# Redesigning a minibinder for an RrF2 family regulator

The starting design is a 76-residue minibinder made of two helices joined by a loop. Its target is an RrF2 family transcriptional regulator from Thermanaerothrix. At the outset, the modelling cannot say with confidence where the binder sits on that target. All structures and binding outcomes described here are computational predictions, and none comes from an assay.

Target sequence: MLKISRRFDYGLQIMLALAKTGDHPIATAVLSRNLDIPLPFMHQIAHTLMQKGLIKTIPGPRGGIRLNRSPDSINLREIMEALEGPIHLSPCLESANACPHRETCVYLPVWASLQDAINRALQSLTLEKLASQGPQQILREMHAWRSQLEICQPEAAG

Starting binder sequence: MSEEEELLEMYKEAVEYFLEYMEEELEKLEELLKSNKNNPKAFRIIKAFYKMFIEYGKDMLELLERKIKKMRRRKQ

A model of the two together, with the target as the first chain:
């Protein structure tokens, strides 16, 4: 489900900081101090982000971590799924075998429609936008996105 | 009750469950924000996201309720 945890907050802060420094790697100890993130958590979160291909390590005394892809190619959905796991509104959406009545489940089209809307909204927020735009501009984008959501999807699913 | 009406009631029930979940998650987020005096940009964005989807779910509920009410009036 759509989860907000200290792990996600720390992970997003790390990604935002890396987006603002461009190609220059930052030592994890420096990030830990600058973001007020305990170093053990910093190492755990960085390891997760690296495993998911969002950051990479640069070895050596002037090394550290940096983004593995351009900020405009990384979106909020990817960051959230890396840190919190796949987003599923219902057990029936988790796998083909998660719901014993999946083929006849009348609720599945509604859950799928809501899940799709959430995924598209999260995908529209790139790391570049999150790092470069002020809070008011991001809020305006989210309000505009809401007005574009399709409200009549349950009828189409039937 | 017709099959169409029954299906719309089930859709309404699924949306009501979604709203209940999102409102509970929003309350948890607001408690986290109280414990963090420097509300980071990430939390404000995600809070707006929860609020947007709660409003979306309420809009869906209203549409479903109007359709069900319209169907029942035609039978009167």
């Amino acid at each position: 489900m759509l989860k907000i945890s200290r792990r996600f907050d720390y992970g997003l802060q790390i990604m935002l900081a890396l987006a603002k420094t461009g190609d220059h790697p930052i030592a994890t100890a420096v990030l830990s101090r600058n973001l007020d993130i305990p170093l053990p958590f910093m190492h755990q979160i960085a390891h997760t982000l690296m495993q998911k291909g969002l950051i990479k390590t640069i070895p050596g005394p002037r090394g550290g971590i940096r983004l593995n892809r351009s900020p405009d190619s990384i979106n909020l959905r990817e960051i959230m799924e890396a840190l919190e796991g796949p987003i599923h509104l219902s057990p029936c959406l988790e796998s083909a075998n998660a719901c014993p009545h999946r083929e006849t489940c009348v609720y599945l089209p509604v859950w799928a429609s809501l899940q799709d809307a959430i995924n598209r909204a999260l995908q529209s927020l790139t790391l570049e936008k999150l790092a470069s735009q002020g809070p008011q501009q991001i809020l305006r984008e989210m309000h505009a996105w809401r007005s574009q959501l399709e409200i009549c999807q349950p009828e189409a699913a039937g | 009750m017709s099959e169409e009406e029954e299906l719309l009631e089930m859709y309404k029930e699924a949306v009501e469950y979604f709203l209940e979940y999102m409102e509970e998650e929003l309350e948890k987020l607001e408690e986290l924000l109280k414990s963090n005096k420097n509300n980071p940009k990430a939390f404000r964005i995600i809070k707006a996201f929860y609020k947007m989807f709660i409003e979306y779910g309420k809009d869906m509920l209203e549409l479903l309720e109007r359709k069900i009410k319209k169907m029942r009036r035609r039978k009167q």

Each design makes one or two changes to the baseline, meaning the best binder so far, and is compared with it. Changes always refer to the binder, and target residues are identified as such.

## Design 1: Y21I and L29M

With Y21I and L29M present, the binder's hold on the target is predicted to stay about the same. Both lie in the first helix, where one replaces an aromatic ring with a branched aliphatic group and the other exchanges leucine for the more flexible methionine. Neither the old nor the new binder has a reliable placement, so the starting design remains the baseline.

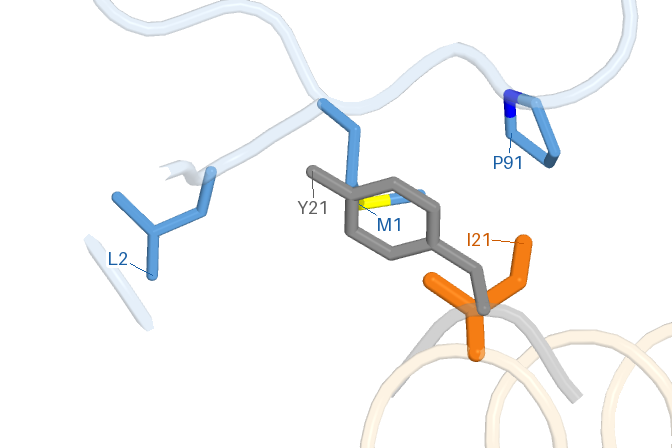
Y21I is shown with target M1, L2 and P91, with the old side chain in gray, the new one in orange and the target's residues in blue. Throughout, dashed lines are the polar contacts of just the one model drawn; some don't hold up in repeat predictions, and the text doesn't count them.

## Design 2: L7R

Carrying L7R, the binder forms a predicted interaction that roughly matches the baseline's. A hydrophobic side chain early in the first helix becomes long and positively charged, but the binding arrangement stays uncertain. The change is dropped.

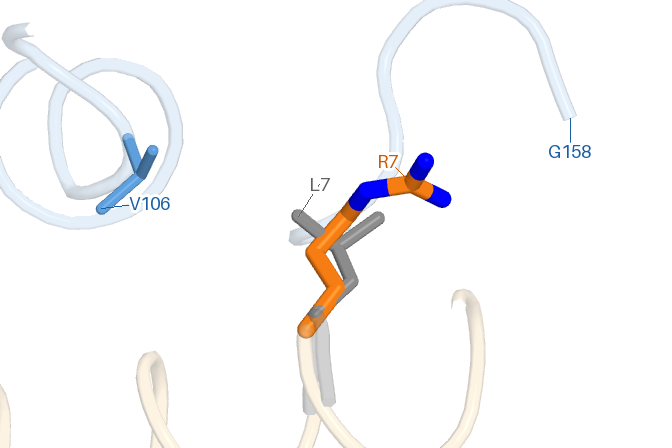
L7R is shown with target V106 and G158.

## Design 3: A42L

The modelled grip of the A42L variant neither tightens nor loosens appreciably. Leucine adds nonpolar bulk near the start of the second helix without giving the binder a definite seat on the target. A42 stays.

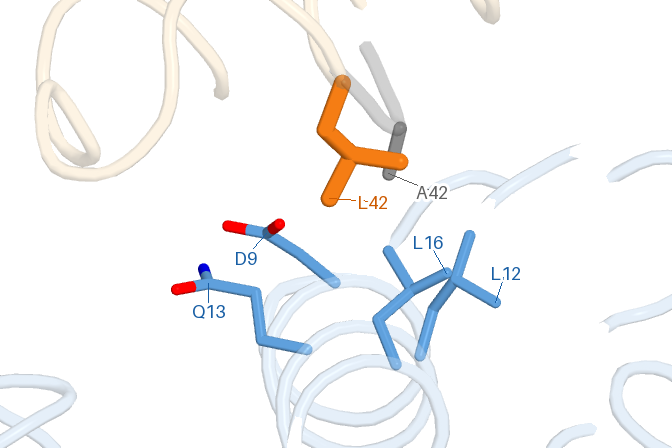
A42L is shown with target D9, L12, Q13 and L16.

## Design 4: K67A

For K67A, computed affinity is about level with the baseline. The change removes a positive charge late in the second helix and substitutes a small, helix-favoring residue. The complex remains too uncertain to assign contacts, and K67 is retained.

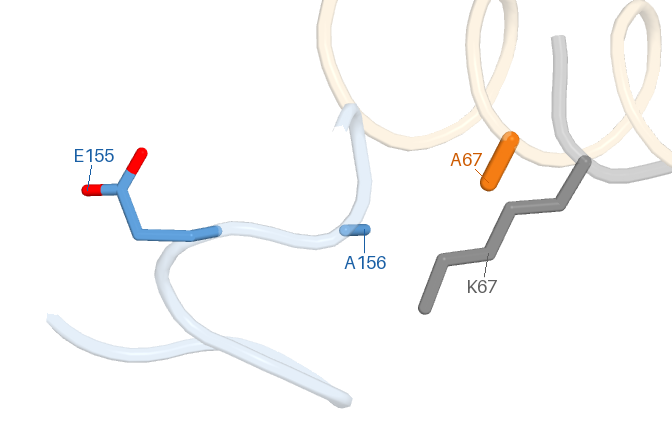
K67A is shown with target E155 and A156.

## Design 5: F18R and E25R

Against the baseline, F18R and E25R are predicted to make a poorer binder. The first helix loses an aromatic group and an acid and becomes considerably more positive. Either change could be responsible, and there are no dependable contacts to explain the loss. Both are discarded.

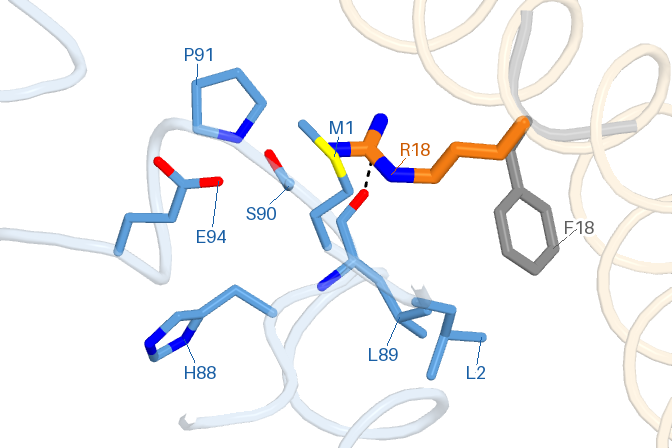
F18R is shown with target M1, L2, H88, L89, S90, P91 and E94, with the old binder laid onto the new pose.

## Design 6: A48L

With A48L in place, the binder's hold is expected to remain much as it was. This enlarges a nonpolar side chain in the second helix, but where the binder docks is still unresolved. The baseline stands.

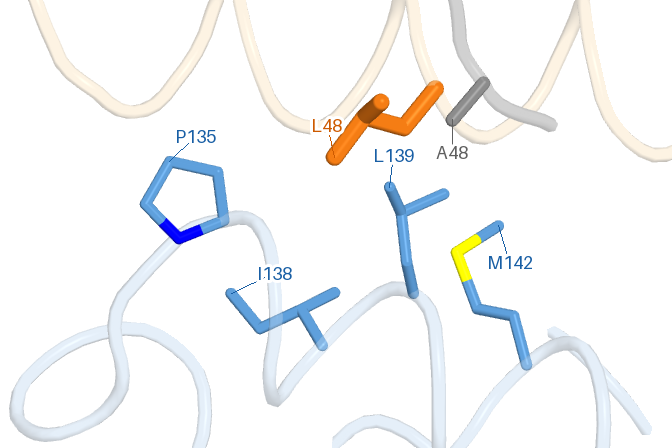
A48L is shown with target P135, I138, L139 and M142.

## Design 7: M60F

The binder carrying M60F forms an interaction of about the same predicted strength as the baseline's. A rigid ring replaces a flexible chain in the second helix, and neither version settles into a trustworthy position. M60 is kept.

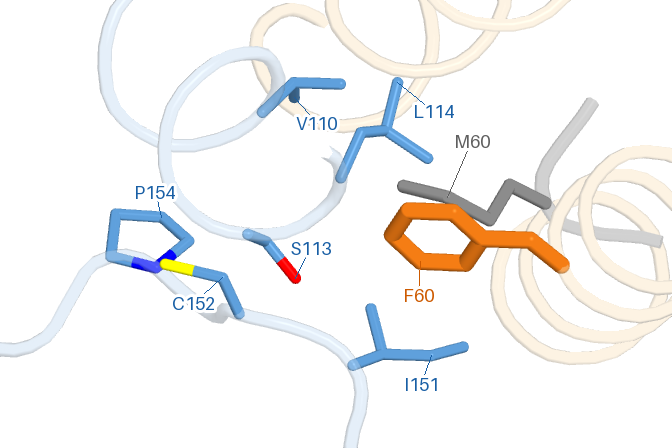
M60F is shown with target V110, S113, L114, I151, C152 and P154.

## Design 8: L7V

The predicted grip of the L7V variant is essentially unchanged. Valine shortens this first-helix side chain while keeping it hydrophobic and, like arginine, leaves the placement uncertain. Such ties say little about what a position would prefer in a formed interface. The starting design is still the baseline.

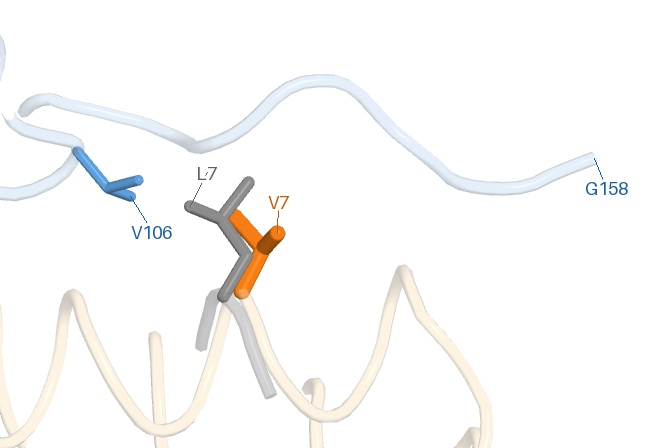
L7V is shown with target V106 and G158.

## Design 9: Y56L

With Y56L on the binder, predicted affinity rises above the baseline. The binder now has a placement clear enough to read, in which L56, in the second helix, rests against target R146 and L149.

Leucine is smaller than tyrosine and has no hydroxyl to satisfy. It suits both another leucine and the hydrocarbon stem of an arginine. A reasonable inference is that tyrosine hindered the helix from seating here, although its own contacts are unknown. Y56L enters the baseline.

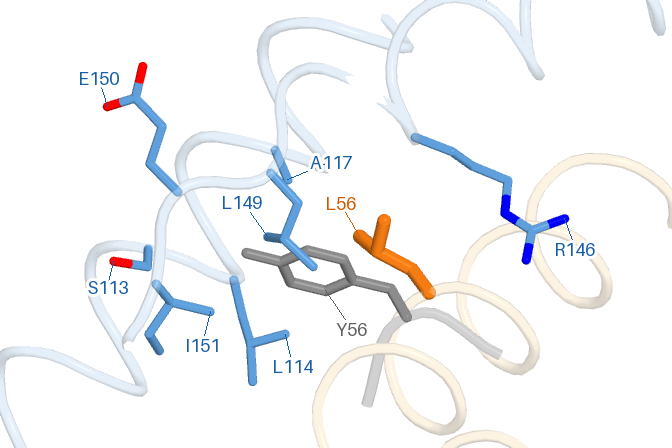
Y56L is shown with target S113, L114, A117, R146, L149, E150 and I151.

## Design 10: Y11R and P40N

Y11R and P40N together are predicted to give a better binder than the baseline. In the first helix, Y11 lies against target P109, V110 and C152. R11 gives up the cysteine contact, keeps the others and forms a hydrogen bond to the backbone of target V106. Arginine can do both jobs because its stem is nonpolar and its tip donates hydrogen bonds.

In the loop, P40 has no lasting contact, whereas N40 grazes target D9 and Q13. Replacing proline may also free the backbone. The new hydrogen bond is an attractive explanation, but the contributions cannot be separated. Both changes are carried forward.

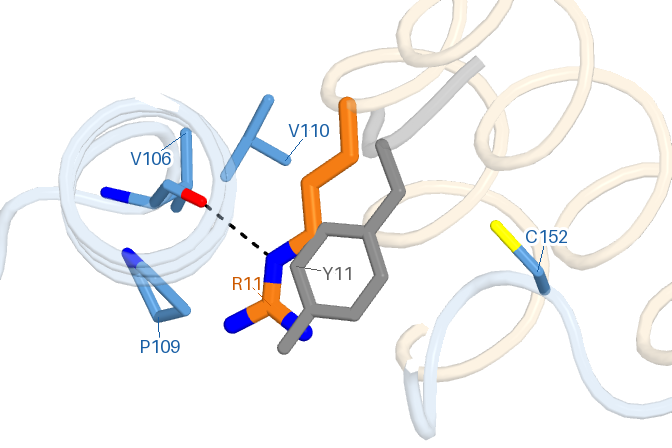
Y11R is shown with target V106, P109, V110 and C152.

## Design 11: R11A and Y21E

Once R11A and Y21E are present, the binder's hold is predicted to loosen. Alanine cannot make the side-chain hydrogen bond to target V106 and only brushes target Y107 and V110. Farther along the first helix, Y21 contacts target M1 and L2 and bonds to the latter's backbone, while E21 retains only the contact with target M1.

Binder Y17 also loses target M1, although binder E25 gains contact with target K3. The loss of packing and backbone hydrogen bonds plausibly accounts for the result, without singling out either change. Neither is kept.

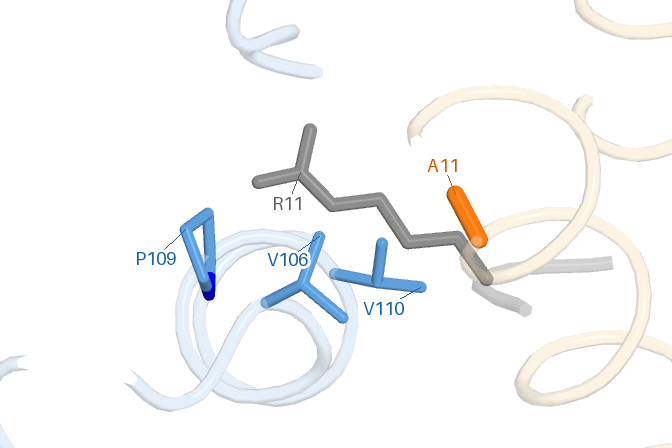
R11A is shown with target V106, P109 and V110.

## Design 12: M52F

Carrying M52F, the binder forms a stronger predicted interaction than the baseline does. M52, in the second helix, meets target A121 and M142. Phenylalanine preserves these contacts and also reaches target R146. Its broad, rigid face probably fills this site better, and aromatic rings can lie favorably against arginine.

Elsewhere, binder V15 gains target V110 and binder L63 gains target Q153 and P154, while binder F18 loses target I118. The benefit belongs to M52F, though some may come through these adjustments. This design becomes the baseline.

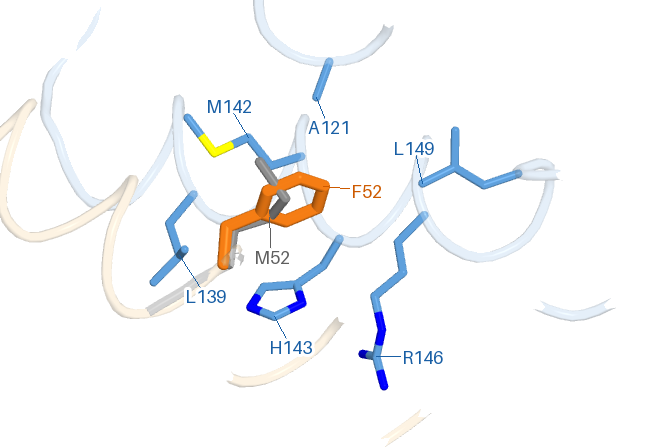
M52F is shown with target A121, L139, M142, H143, R146 and L149.

## Design 13: F18W and E55D

The modelled grip of the variant with F18W and E55D tightens. In the first helix, F18 sits against the hydrophobic target residues L89, W111 and L114. The larger tryptophan keeps them and extends to target M1. In the second helix, D55 preserves the packing and salt bridge that E55 makes with target R146, while a simple contact with target H143 becomes a hydrogen bond.

Binder F49 gains target M80 but loses target L125, and binder F52 gains target I118 and H143. The recent contacts of binder V15 with target V110 and binder L63 with target Q153 disappear. Broader aromatic coverage, a better-placed acid or both could explain the improvement, and the pair is adopted.

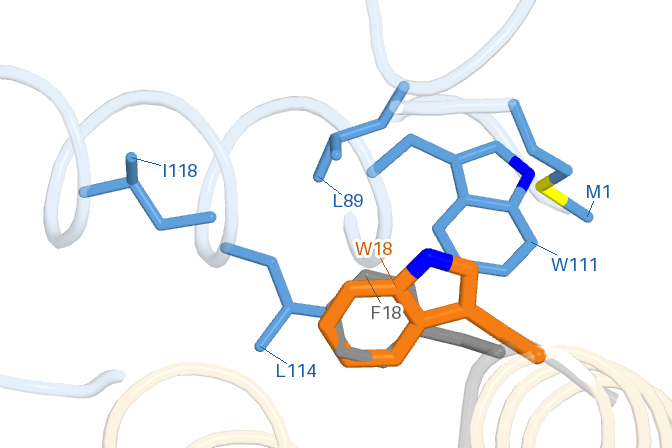
F18W is shown with target M1, L89, W111, L114 and I118.

## Design 14: L7Y and F43Y

For L7Y with F43Y, computed affinity approximately matches the baseline. Y7 leans on target V106 just as leucine does. Near the start of the second helix, F43 only skims target D9, whereas Y43 rests against it and forms a hydrogen bond. Binder I45 and L63 also gain target L16 and L149, respectively.

These added contacts bring no clear benefit, perhaps because the hydrogen bond merely replaces one with water. Both changes are set aside.

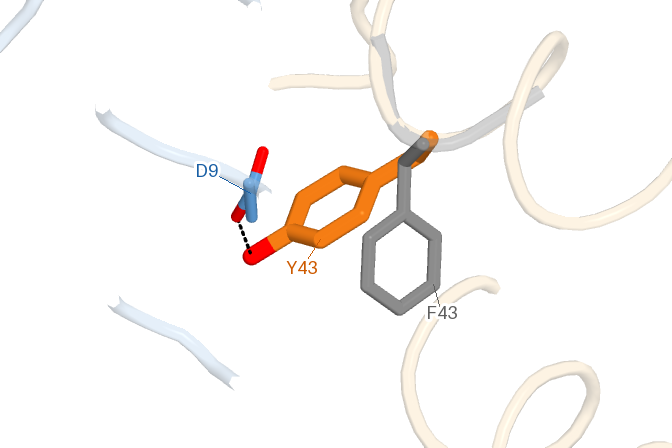
F43Y is shown with target D9.

## Design 15: E25N

Against the baseline, E25N is predicted to leave a poorer binder. E25, in the first helix, makes only glancing contact with target K3, and N25 is similarly marginal against target L2. Binder L63 gains target L149. These contacts do not explain the decline. Losing a negative charge near a target lysine may matter, which would also fit the earlier design containing E25R. E25 stays.

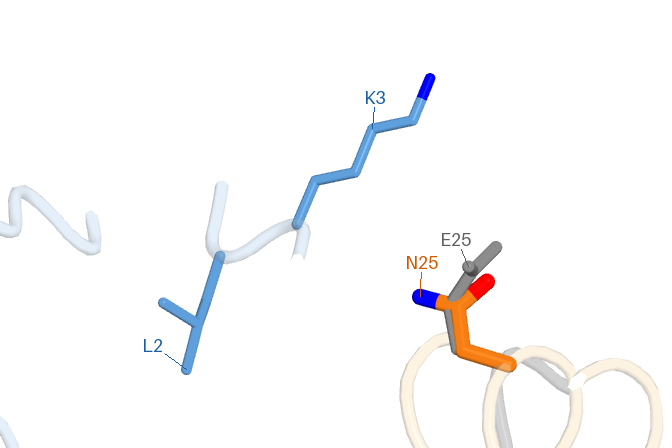
E25N is shown with target L2 and K3.

## Design 16: F53L

With F53L present, the binder's hold is expected to tighten. Both side chains at this second-helix position touch target L2 and I118. The difference appears at binder F49, one helical turn away, which gains those same partners while losing target L76. The smaller leucine may give its neighbor room to settle into the hydrophobic surface. F53L joins the baseline.

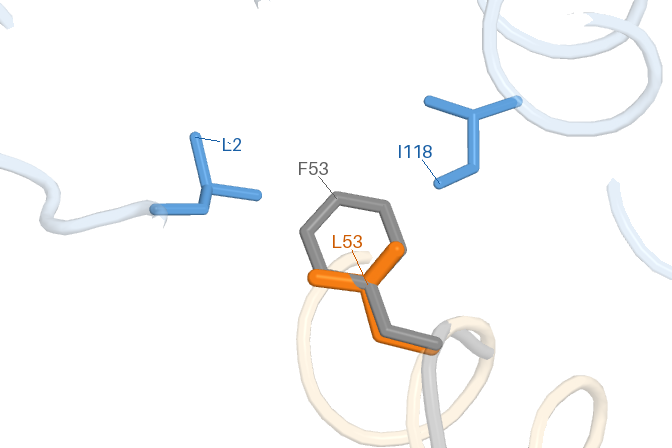
F53L is shown with target L2 and I118.

## Design 17: F43R

Carrying F43R, the binder is predicted to interact more strongly than the baseline. Where phenylalanine scarcely reaches target D9, arginine lies against it and forms a salt bridge. Binder K51 also gains contact with target L139.

The earlier tyrosine offers this acid a neutral hydrogen bond, with no net gain when paired with L7Y. The comparison suggests that complementary charge is the useful feature. F43R is carried forward.

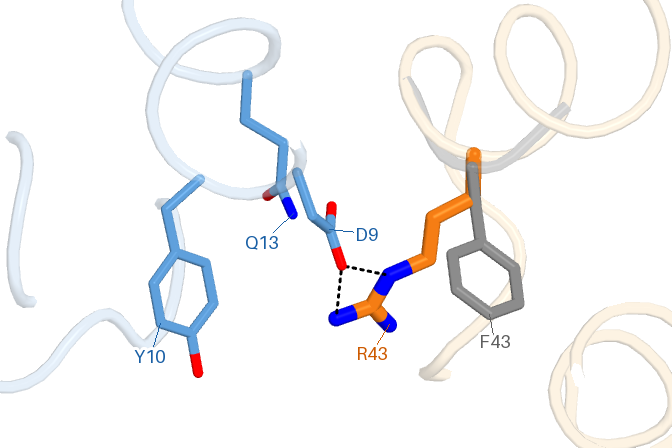
F43R is shown with target D9, Y10 and Q13.

## Design 18: L8I

The computed grip of the L8I variant stays about where it was. Neither isomer maintains contact with the target from this first-helix position, so moving the side chain's branch point probably matters little to the interface. L8 remains.

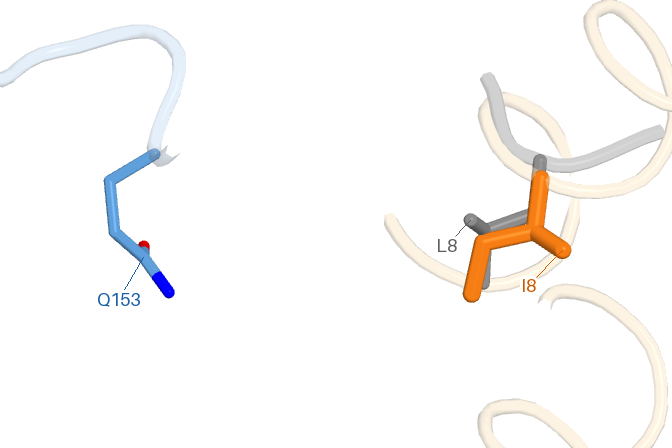
L8I is shown with target Q153.

## Design 19: Y21E and F52Y

With Y21E and F52Y on the binder, predicted affinity is about equal to the baseline's. Y21 now touches only target M1, as does E21. Y52 keeps the contacts of phenylalanine and adds a hydrogen bond to the backbone of target A117. Binder E25 gains target K3 and binder Y50 bonds to the backbone of target I4, but binder W18 loses target L89.

The changes may each be neutral, or they may cancel. The tie hints that R11A drives the earlier loss alongside Y21E, although the baseline and the contacts of Y21 differ between the cases. Neither change is adopted.

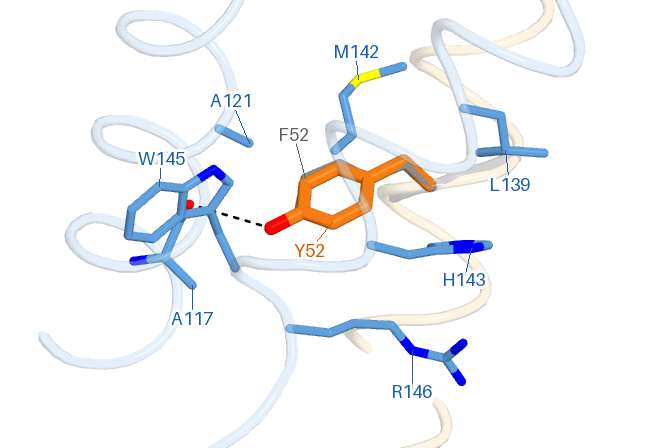
F52Y is shown with target A117, A121, L139, M142, H143, W145 and R146.

## The final design

The best binder is design 17, which carries Y11R, F18W, P40N, F43R, M52F, F53L, E55D and Y56L. It is predicted to bind far better than the starting design, and its interface is modelled with confidence.

Final binder sequence: MSEEEELLEMRKEAVEYWLEYMEEELEKLEELLKSNKNNNKARRIIKAFYKFLIDLGKDMLELLERKIKKMRRRKQ

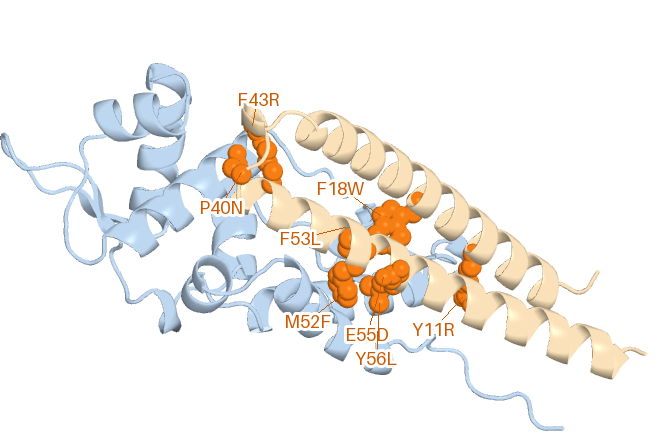
The whole final complex is shown with the target in pale blue, the binder in pale orange and the side chains that differ from the start as orange spheres.

## What this target wants from a binder

The predictions favor a long hydrophobic face on the second helix, with carefully sized side chains. Binder I45, I46 and F49 cover a surface that includes target I4, F8, L12, L16 and M80. Binder F52, L53 and L56 gather around target I118, and binder M60 and L63 continue toward target L149 and I151. An aromatic ring is favored over methionine at binder position 52, but leucine does better than the original aromatics at 53 and 56.

On the first helix, the favored designs place tryptophan at 18 against target L89, W111 and L114, and arginine at 11 within reach of the backbone of target V106. Each arrives with a partner change, so its individual value is less certain.

Around this core, the predictions favor complementary charges. Binder R43 pairs with target D9, and binder D55 and D59 pair with target R146. Binder K41 adds hydrogen bonds to the backbone of target L130, A131 and Q133.

The changes to avoid, on these predictions, are E25N and the combinations of F18R with E25R and R11A with Y21E. Extra hydrogen bonds do not guarantee a gain, as the designs with tyrosine at binder positions 43 and 52 illustrate. The clearest predicted gains come from fitting nonpolar side chains to the available space and meeting a target charge with its opposite.